Side-chain replacements in a minibinder against an AhpC/TSA domain protein

The target was the alkyl hydroperoxide reductase subunit C/thiol specific antioxidant domain-containing protein of Niastella yeongjuensis.

Target sequence: MVIPSFKLLLVDSINYFDTRDIAKGKPFVIFYYRSNCPYSRALMDEIIKNMASFKNYQFIIATRSPFNQMKSFYTHFKLNKYKNFIAGLDIENVVPEYYNVKGVPFTAIFDNDKKLVCSFTGRIDGKVILNSINPYK

Starting 76-residue minibinder: MTLRERLRRLAASARRVPLSPEDVARARALAEAGFPDAESRPVFAVTVPDSRDPGRLVTVFFERRDGKIRPLAVLR

The predicted pose of the binder on its target:
């Protein structure tokens, strides 16, 4: 199962990132959230606190929250500091429609070939992201 | 109607499509790893690719009760 093509409206409100531009050769994660969700914010905080473990993952930080709330989330977590993060608005509603998302945070994990490994609905322990790709332990 | 109640009605009306016990077991193992006992969410879910039909997904919804996870519903 490969990721469907879609575009994220970036925080400049002008440019888009196209998911077709995600490079193969390393795992990536769709992190789907709502700006006011405590569980979404807690998982983001955990990922950032453990960034040394996540630097080899490309993160697609997607939401359908109002643009101003998405920008507030972006600023609060300083998402511009992390070169492996791409954050934006899923204006076409592709993520919820394709994955039948029933709640947030939603975390979908893809391997080096852009194939879905698994996804989670709910606040997970962030270590499971690492272990889903490399099950040595 | 609650989310749990809606999921049970959906499961009861689901199309008759064989489910891989291995896929459900894999979803359970991921749920155990991803949602430790300290997780207080009443309902959560794991989705894995369908091993018998790779173009499809299997989603298993769980609840945590008495420290154990229990499946509530499976969606295709």
């Amino acid at each position: 199962m490969v990721i469907p093509s879609f575009k994220l409206l970036l925080v400049d409100s002008i440019n888009y990132f196209d998911t077709r531009d995600i490079a193969k050769g390393k795992p990536f994660v769709i992190f789907y959230y709502r700006s006011n969700c405590p569980y979404s914010r807690a998982l983001m905080d955990e990922i950032i606190k453990n960034m040394a473990s996540f630097k080899n993952y490309q993160f697609i930080i997607a939401t359908r929250s109002p643009f101003n709330q998405m920008k507030s989330f972006y600023t609060h977590f300083k998402l511009n500091k992390y070169k492996n993060f791409i954050a934006g608005l899923d204006i076409e509603n592709v993520v919820p429609e394709y994955y039948n998302v029933k709640g947030v945070p939603f975390t979908a994990i893809f391997d080096n070939d852009k194939k879905l490994v698994c996804s989670f609905t709910g606040r997970i322990d962030g270590k499971v992201i690492l272990n889903s790709i490399n099950p040595y332990k | 109607m609650t989310l749990r109640e809606r999921l049970r009605r959906l499961a009861a009306s689901a199309r008759r499509v064989p489910l891989s016990p291995e896929d459900v077991a894999r979803a359970r193992a991921l749920a155990e790893a991803g949602f430790p006992d300290a997780e207080s969410r009443p309902v959560f879910a794991v989705t894995v690719p369908d091993s018998r039909d790779p173009g499809r997904l299997v989603t298993v919804f769980f609840e945590r009760r008495d420290g154990k996870i229990r499946p509530l519903a499976v969606l295709r």

The structures and binding effects described here, however plausible, were computed and not measured.

1. When introduced into the starting binder, the first baseline, P49S was predicted to impair binding severely. P49, in the binder's first strand, had only grazed target L116 and V117, yet the variant could not be placed reliably on the target. So light a contact hardly explained the loss; proline's rigidity may have mattered more.

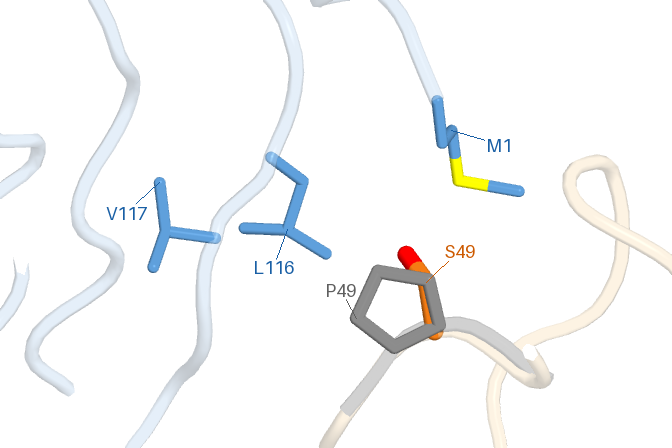
P49S beside target M1, L116 and V117, with the old side chain gray, the new one orange and target residues blue. In every panel, a dashed line is a polar contact in that particular model; the discussion ignores those that don't recur across predictions.

2. Under V46I+F61L, predicted affinity moved sharply downward. V46, in the first strand, had rested against target F120, whereas F61, in the second, had no steady partner. The variant gave no trustworthy complex, and the two replacements could not be separated here.

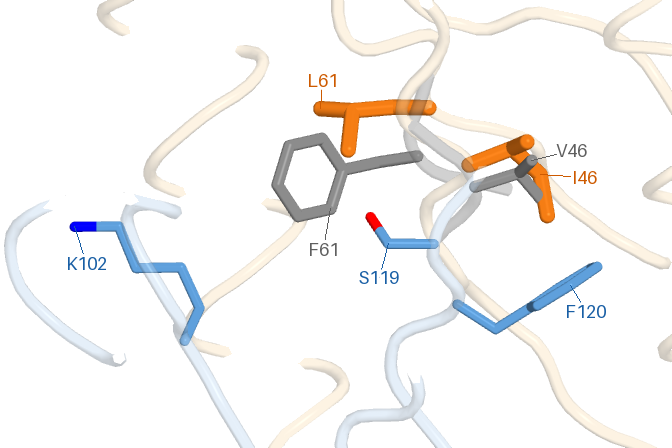
V46I+F61L with target K102, S119 and F120.

3. The T47V change seemed to hurt modelled binding badly. T47, in the first strand, had hydrogen-bonded to target S119, both backbone to backbone and through an additional bond. Valine has nearly the shape of threonine but lacks its hydroxyl, so the loss of a dependable binding mode suggested that this polar group mattered.

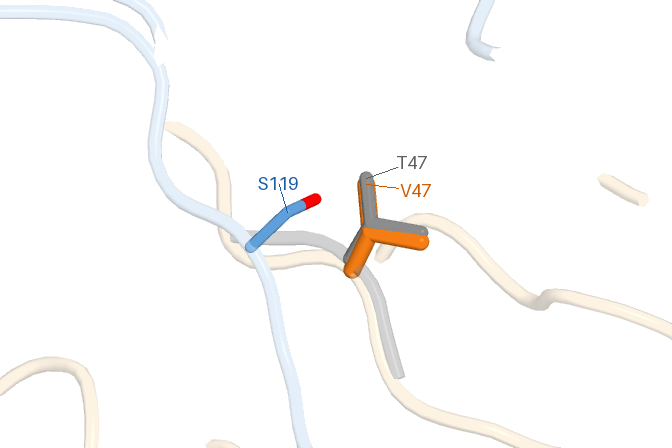
T47V beside target S119.

4. In essence, A45I pushed predicted binding upward. A45, in the first strand, had offered target T121 only a backbone hydrogen bond. Isoleucine kept that bond and added side-chain contact with target K102 and T121, although binder R41 lost contact with target Y39. A branched, strand-favoring residue plausibly covered the nonpolar parts of K102 and T121 better. This variant became the baseline.

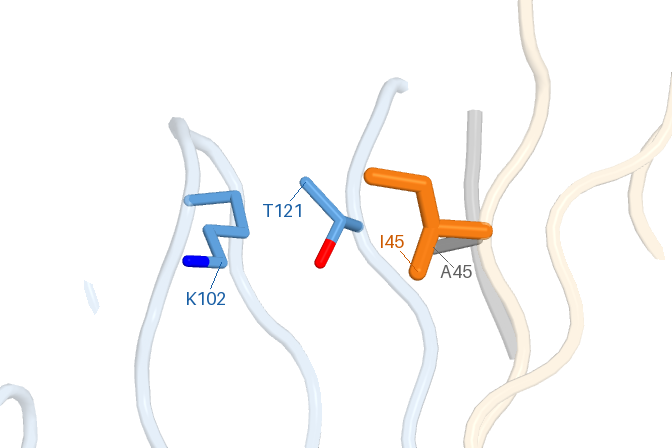
A45I with target K102 and T121.

5. According to the prediction, F35E made the binder far worse at holding the target. F35, in the second helix, had lain against target F120, G122, R123 and I124. With glutamate, no convincing complex emerged, probably because a charged group could not replace an aromatic ring on this largely nonpolar patch, even near an arginine.

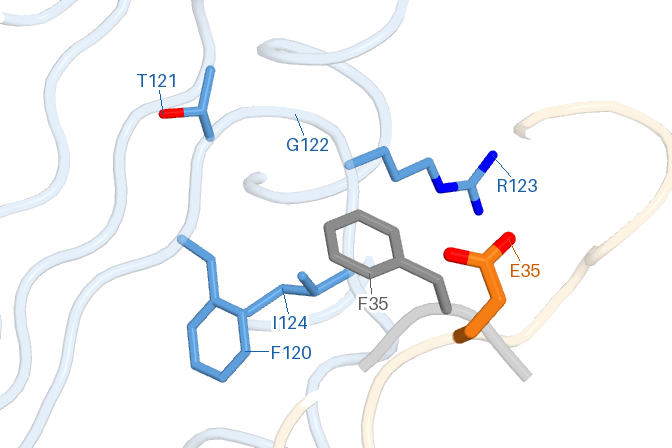
F35E with target F120, T121, G122, R123 and I124.

6. V46I alone seemed to diminish predicted affinity greatly, leaving the binder without a reliable placement. One extra methylene was thus enough to reproduce the outcome of variant 2, suggesting that valine fitted against target F120 with little room to spare.

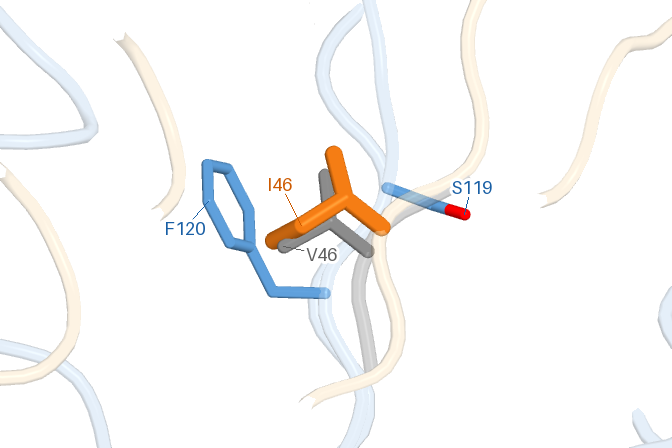
V46I beside target S119 and F120.

7. When introduced together, L30E+F35L+L57F were predicted to impair binding heavily. Binder L30, in the second helix, had contacted target C118 and F120, F35 had covered its neighboring patch, and L57, in the second strand, had touched target M1. No credible complex remained. A charge against C118 and F120 was a plausible cause, but so was the missing ring at position 35.

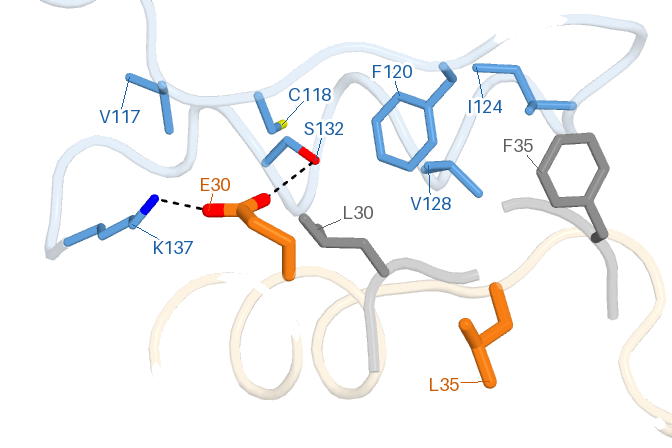
L30E+F35L with target V117, C118, F120, I124, V128, S132 and K137.

8. Under A38L+I45A, computed affinity moved downward. Binder loop position 38 had no steady contact as either alanine or leucine. Restoring A45 removed the side-chain contacts with target K102 and T121 but kept the backbone bond. Binder R41 and L57 regained contact with target Y39 and Y99, respectively, and T47 regained its extra bond to target S119. These gains evidently did not compensate, and the baseline kept I45.

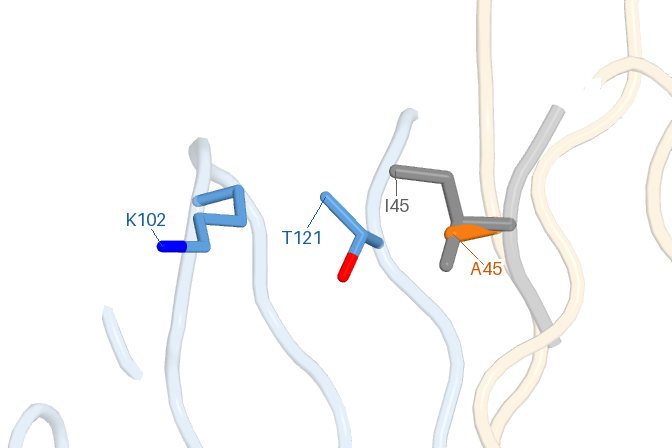
I45A beside target K102 and T121.

9. The A29R+D37N+I45A change seemed to help predicted binding. Binder positions 29, in the second helix, and 37, in the following loop, made no steady contact before or after. A45 again gave up the side-chain contacts with target K102 and T121, while binder L57 regained target Y99. The contacts did not explain the gain, though the more positive charge or altered local conformation may have contributed. The new baseline carried A29R+D37N, with alanine restored at position 45.

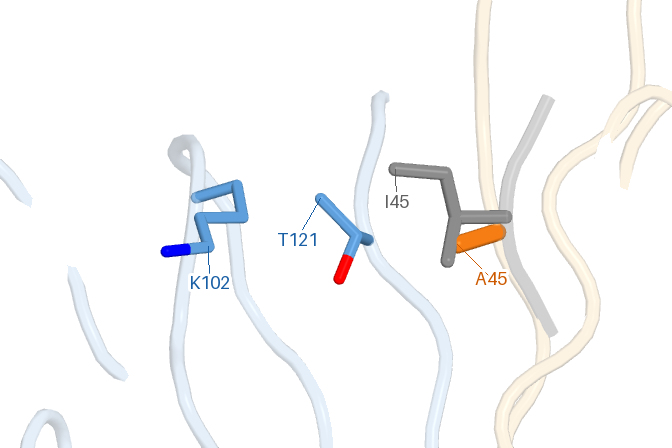
I45A, shown with target K102 and T121.

10. Put simply, F44V pushed modelled binding far downward. Both residues, in the binder's first strand, only brushed target T121, so the interface offered no explanation. The large ring may have supported the binder's own fold.

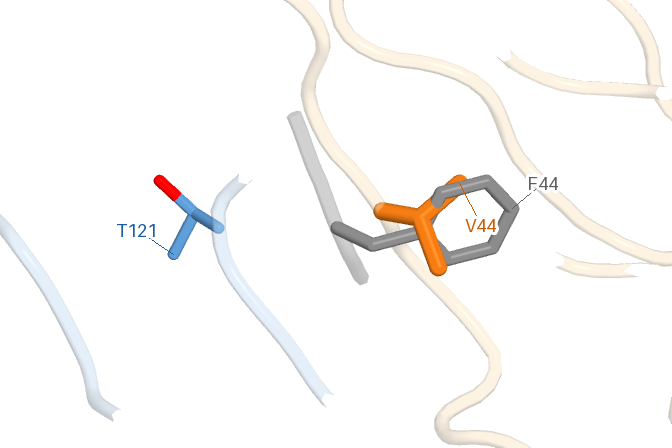
F44V beside target T121.

11. According to the prediction, P49K+F61A left the binder much less able to hold the target. Binder P49 had skimmed target L116 and V117, and in this baseline F61 lay against target K102. The variant had no dependable binding mode. This echoed the earlier loss of P49, although removing the F61 ring could equally have been responsible.

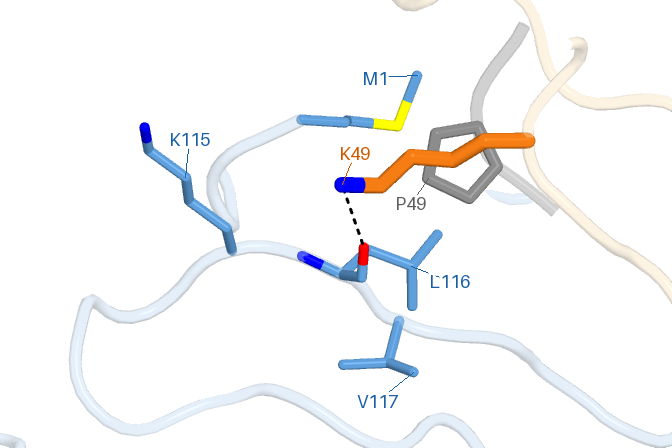
P49K with target M1, K115, L116 and V117.

12. F35L seemed to diminish computed affinity drastically. The baseline's contacts between F35 and target F120, G122, R123 and I124 gave way to an uncertain placement. Because leucine is also nonpolar, the site appeared to need the breadth or flatness of the ring as well. This replacement alone could have accounted for variant 7.

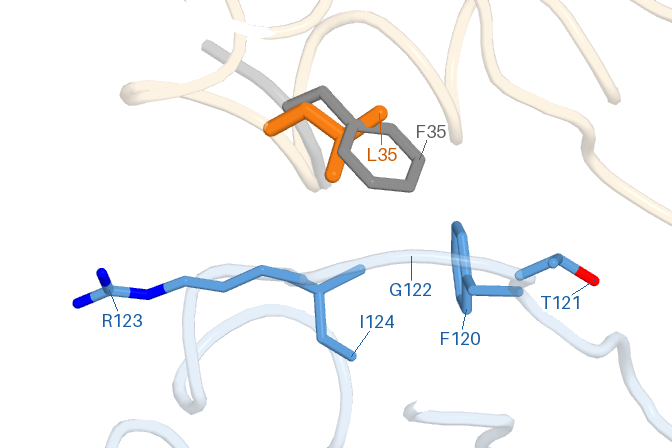
F35L with target F120, T121, G122, R123 and I124.

13. When introduced into the binder, P36A+E39N was predicted to improve binding greatly. Both lay in the loop after the second helix. A36 lost the proline's contact with target D125, while N39, unlike the glutamate, lightly touched target Y39 and R123. Binder A38 also settled against target I124, and binder S40 against target R123. Removing a rigid proline and a negative charge may have let the loop lie closer, though neither replacement was tested alone. Both entered the baseline.

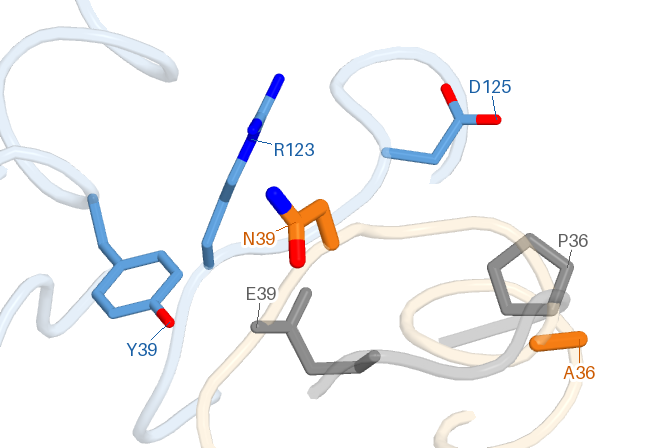
P36A+E39N with target Y39, R123 and D125.

14. Under A38L, predicted affinity moved steeply downward. Binder A38 had touched only target I124; leucine reached R123 and D125 as well, but binder S40 lost contact with R123. The bulkier side chain may have disturbed the loop, so that broader contact gave a poorer fit.

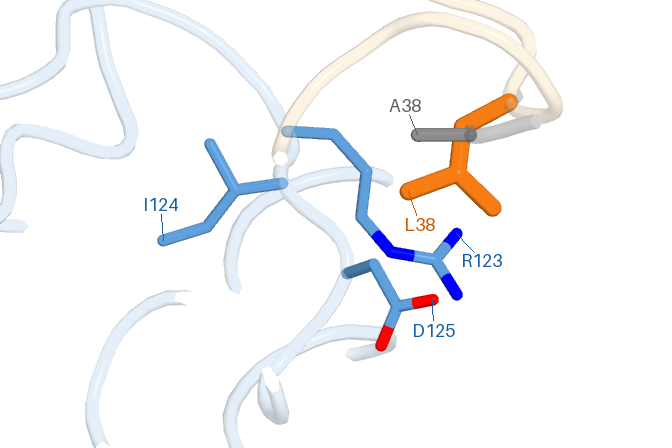
A38L beside target R123, I124 and D125.

15. The F35N+V48R change seemed to hurt predicted binding severely. Binder F35 had spanned target F120 through I124, while V48, in the first strand, had scarcely reached target C118. No reliable complex was obtained. A small polar residue at position 35 was the likelier cause, given the earlier replacements there, but V48R was not isolated.

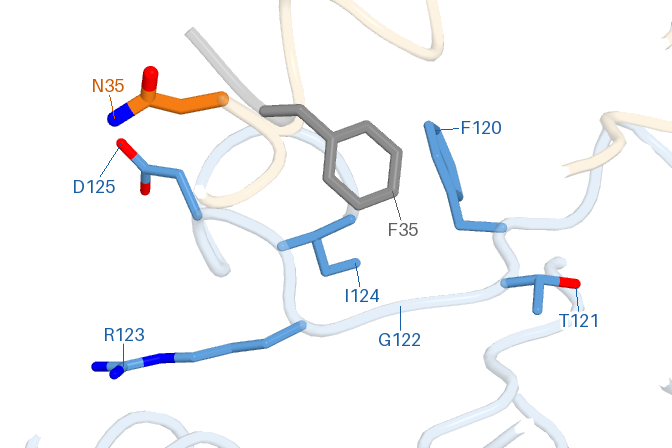
F35N, with the variant laid onto the earlier design's pose, beside target F120, T121, G122, R123, I124 and D125.

16. Overall, A38L+L57F pushed computed binding downward. Binder L38 met target R123 as well as I124, and binder S40 again lost R123. F57 kept the leucine's contact with target M1 but exchanged target Y99 for L116. The decline was milder than with A38L alone, hinting that the aromatic residue offset some of the cost.

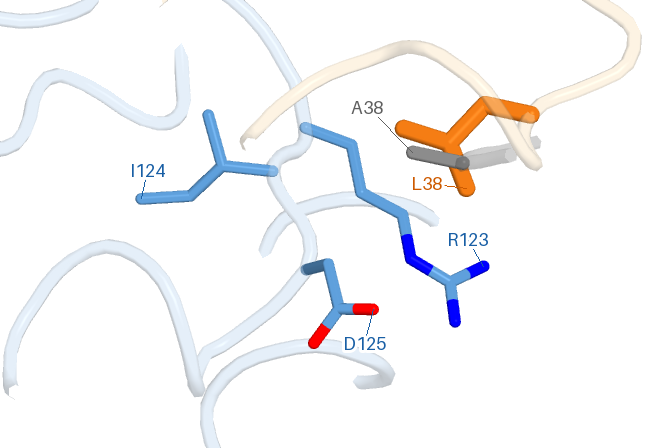
A38L with target R123, I124 and D125.

17. According to the prediction, A38L+F44V+L57F made the binder far worse at holding the target. Binder L38 contacted target R123, I124 and D125, F57 again traded target Y99 for L116, and V44, like F44, only grazed target T121. Binder T47 gained a hydrogen bond to target S119 and P49 gained contact with target V117, but S40 lost target R123. The larger decline than in variant 16 pointed again to F44V.

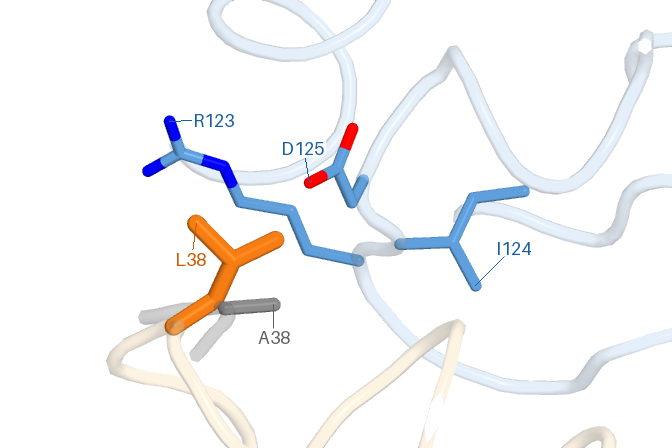
A38L, shown beside target R123, I124 and D125.

The best design was variant 13, which carried A29R+P36A+D37N+E39N and was predicted to bind far better than the starting binder, with a confidently modelled interface.

Final sequence: MTLRERLRRLAASARRVPLSPEDVARARRLAEAGFANANSRPVFAVTVPDSRDPGRLVTVFFERRDGKIRPLAVLR

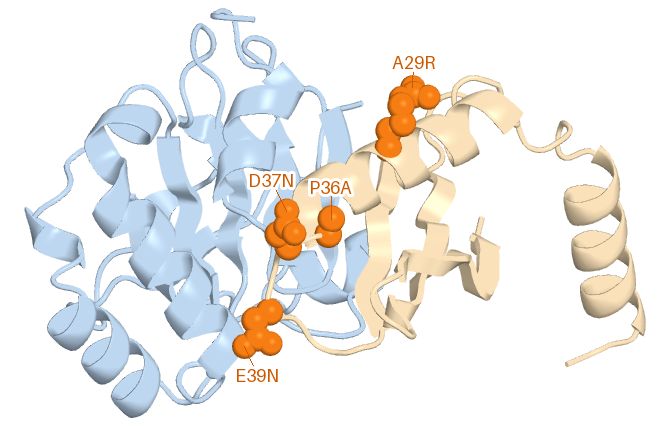
The final complex, with the target pale blue, the binder pale orange and side chains that differ from the start as orange spheres.

The predictions favored a binder that paired its first strand with the target's, through backbone hydrogen bonds from A45 to target T121 and from T47 to target S119, and that covered the nonpolar surface around target F120. That surface was served by phenylalanine at binder position 35, valine at 46 and leucine at 30, although L30 was never replaced alone. Threonine was preferred to valine at 47. Isoleucine at 45 helped the starting design but was not tested with the final loop. Binder R26 and G34 added hydrogen bonds to the backbones of target V117 and D125, respectively, and binder L57 contacted target M1 and Y99. Binder R41 rested on target Y39, though close to the like charge of target R34.

In the binder's loop, the predictions favored A36 and N39 together, with a small A38 against target I124 and S40 against target R123. They disfavored smaller or polar residues at binder position 35, extra bulk at 38 or 46, and loss of the hydroxyl at 47. They also argued for retaining F44 and P49, whose light contacts with the target understated the predicted cost of replacing them.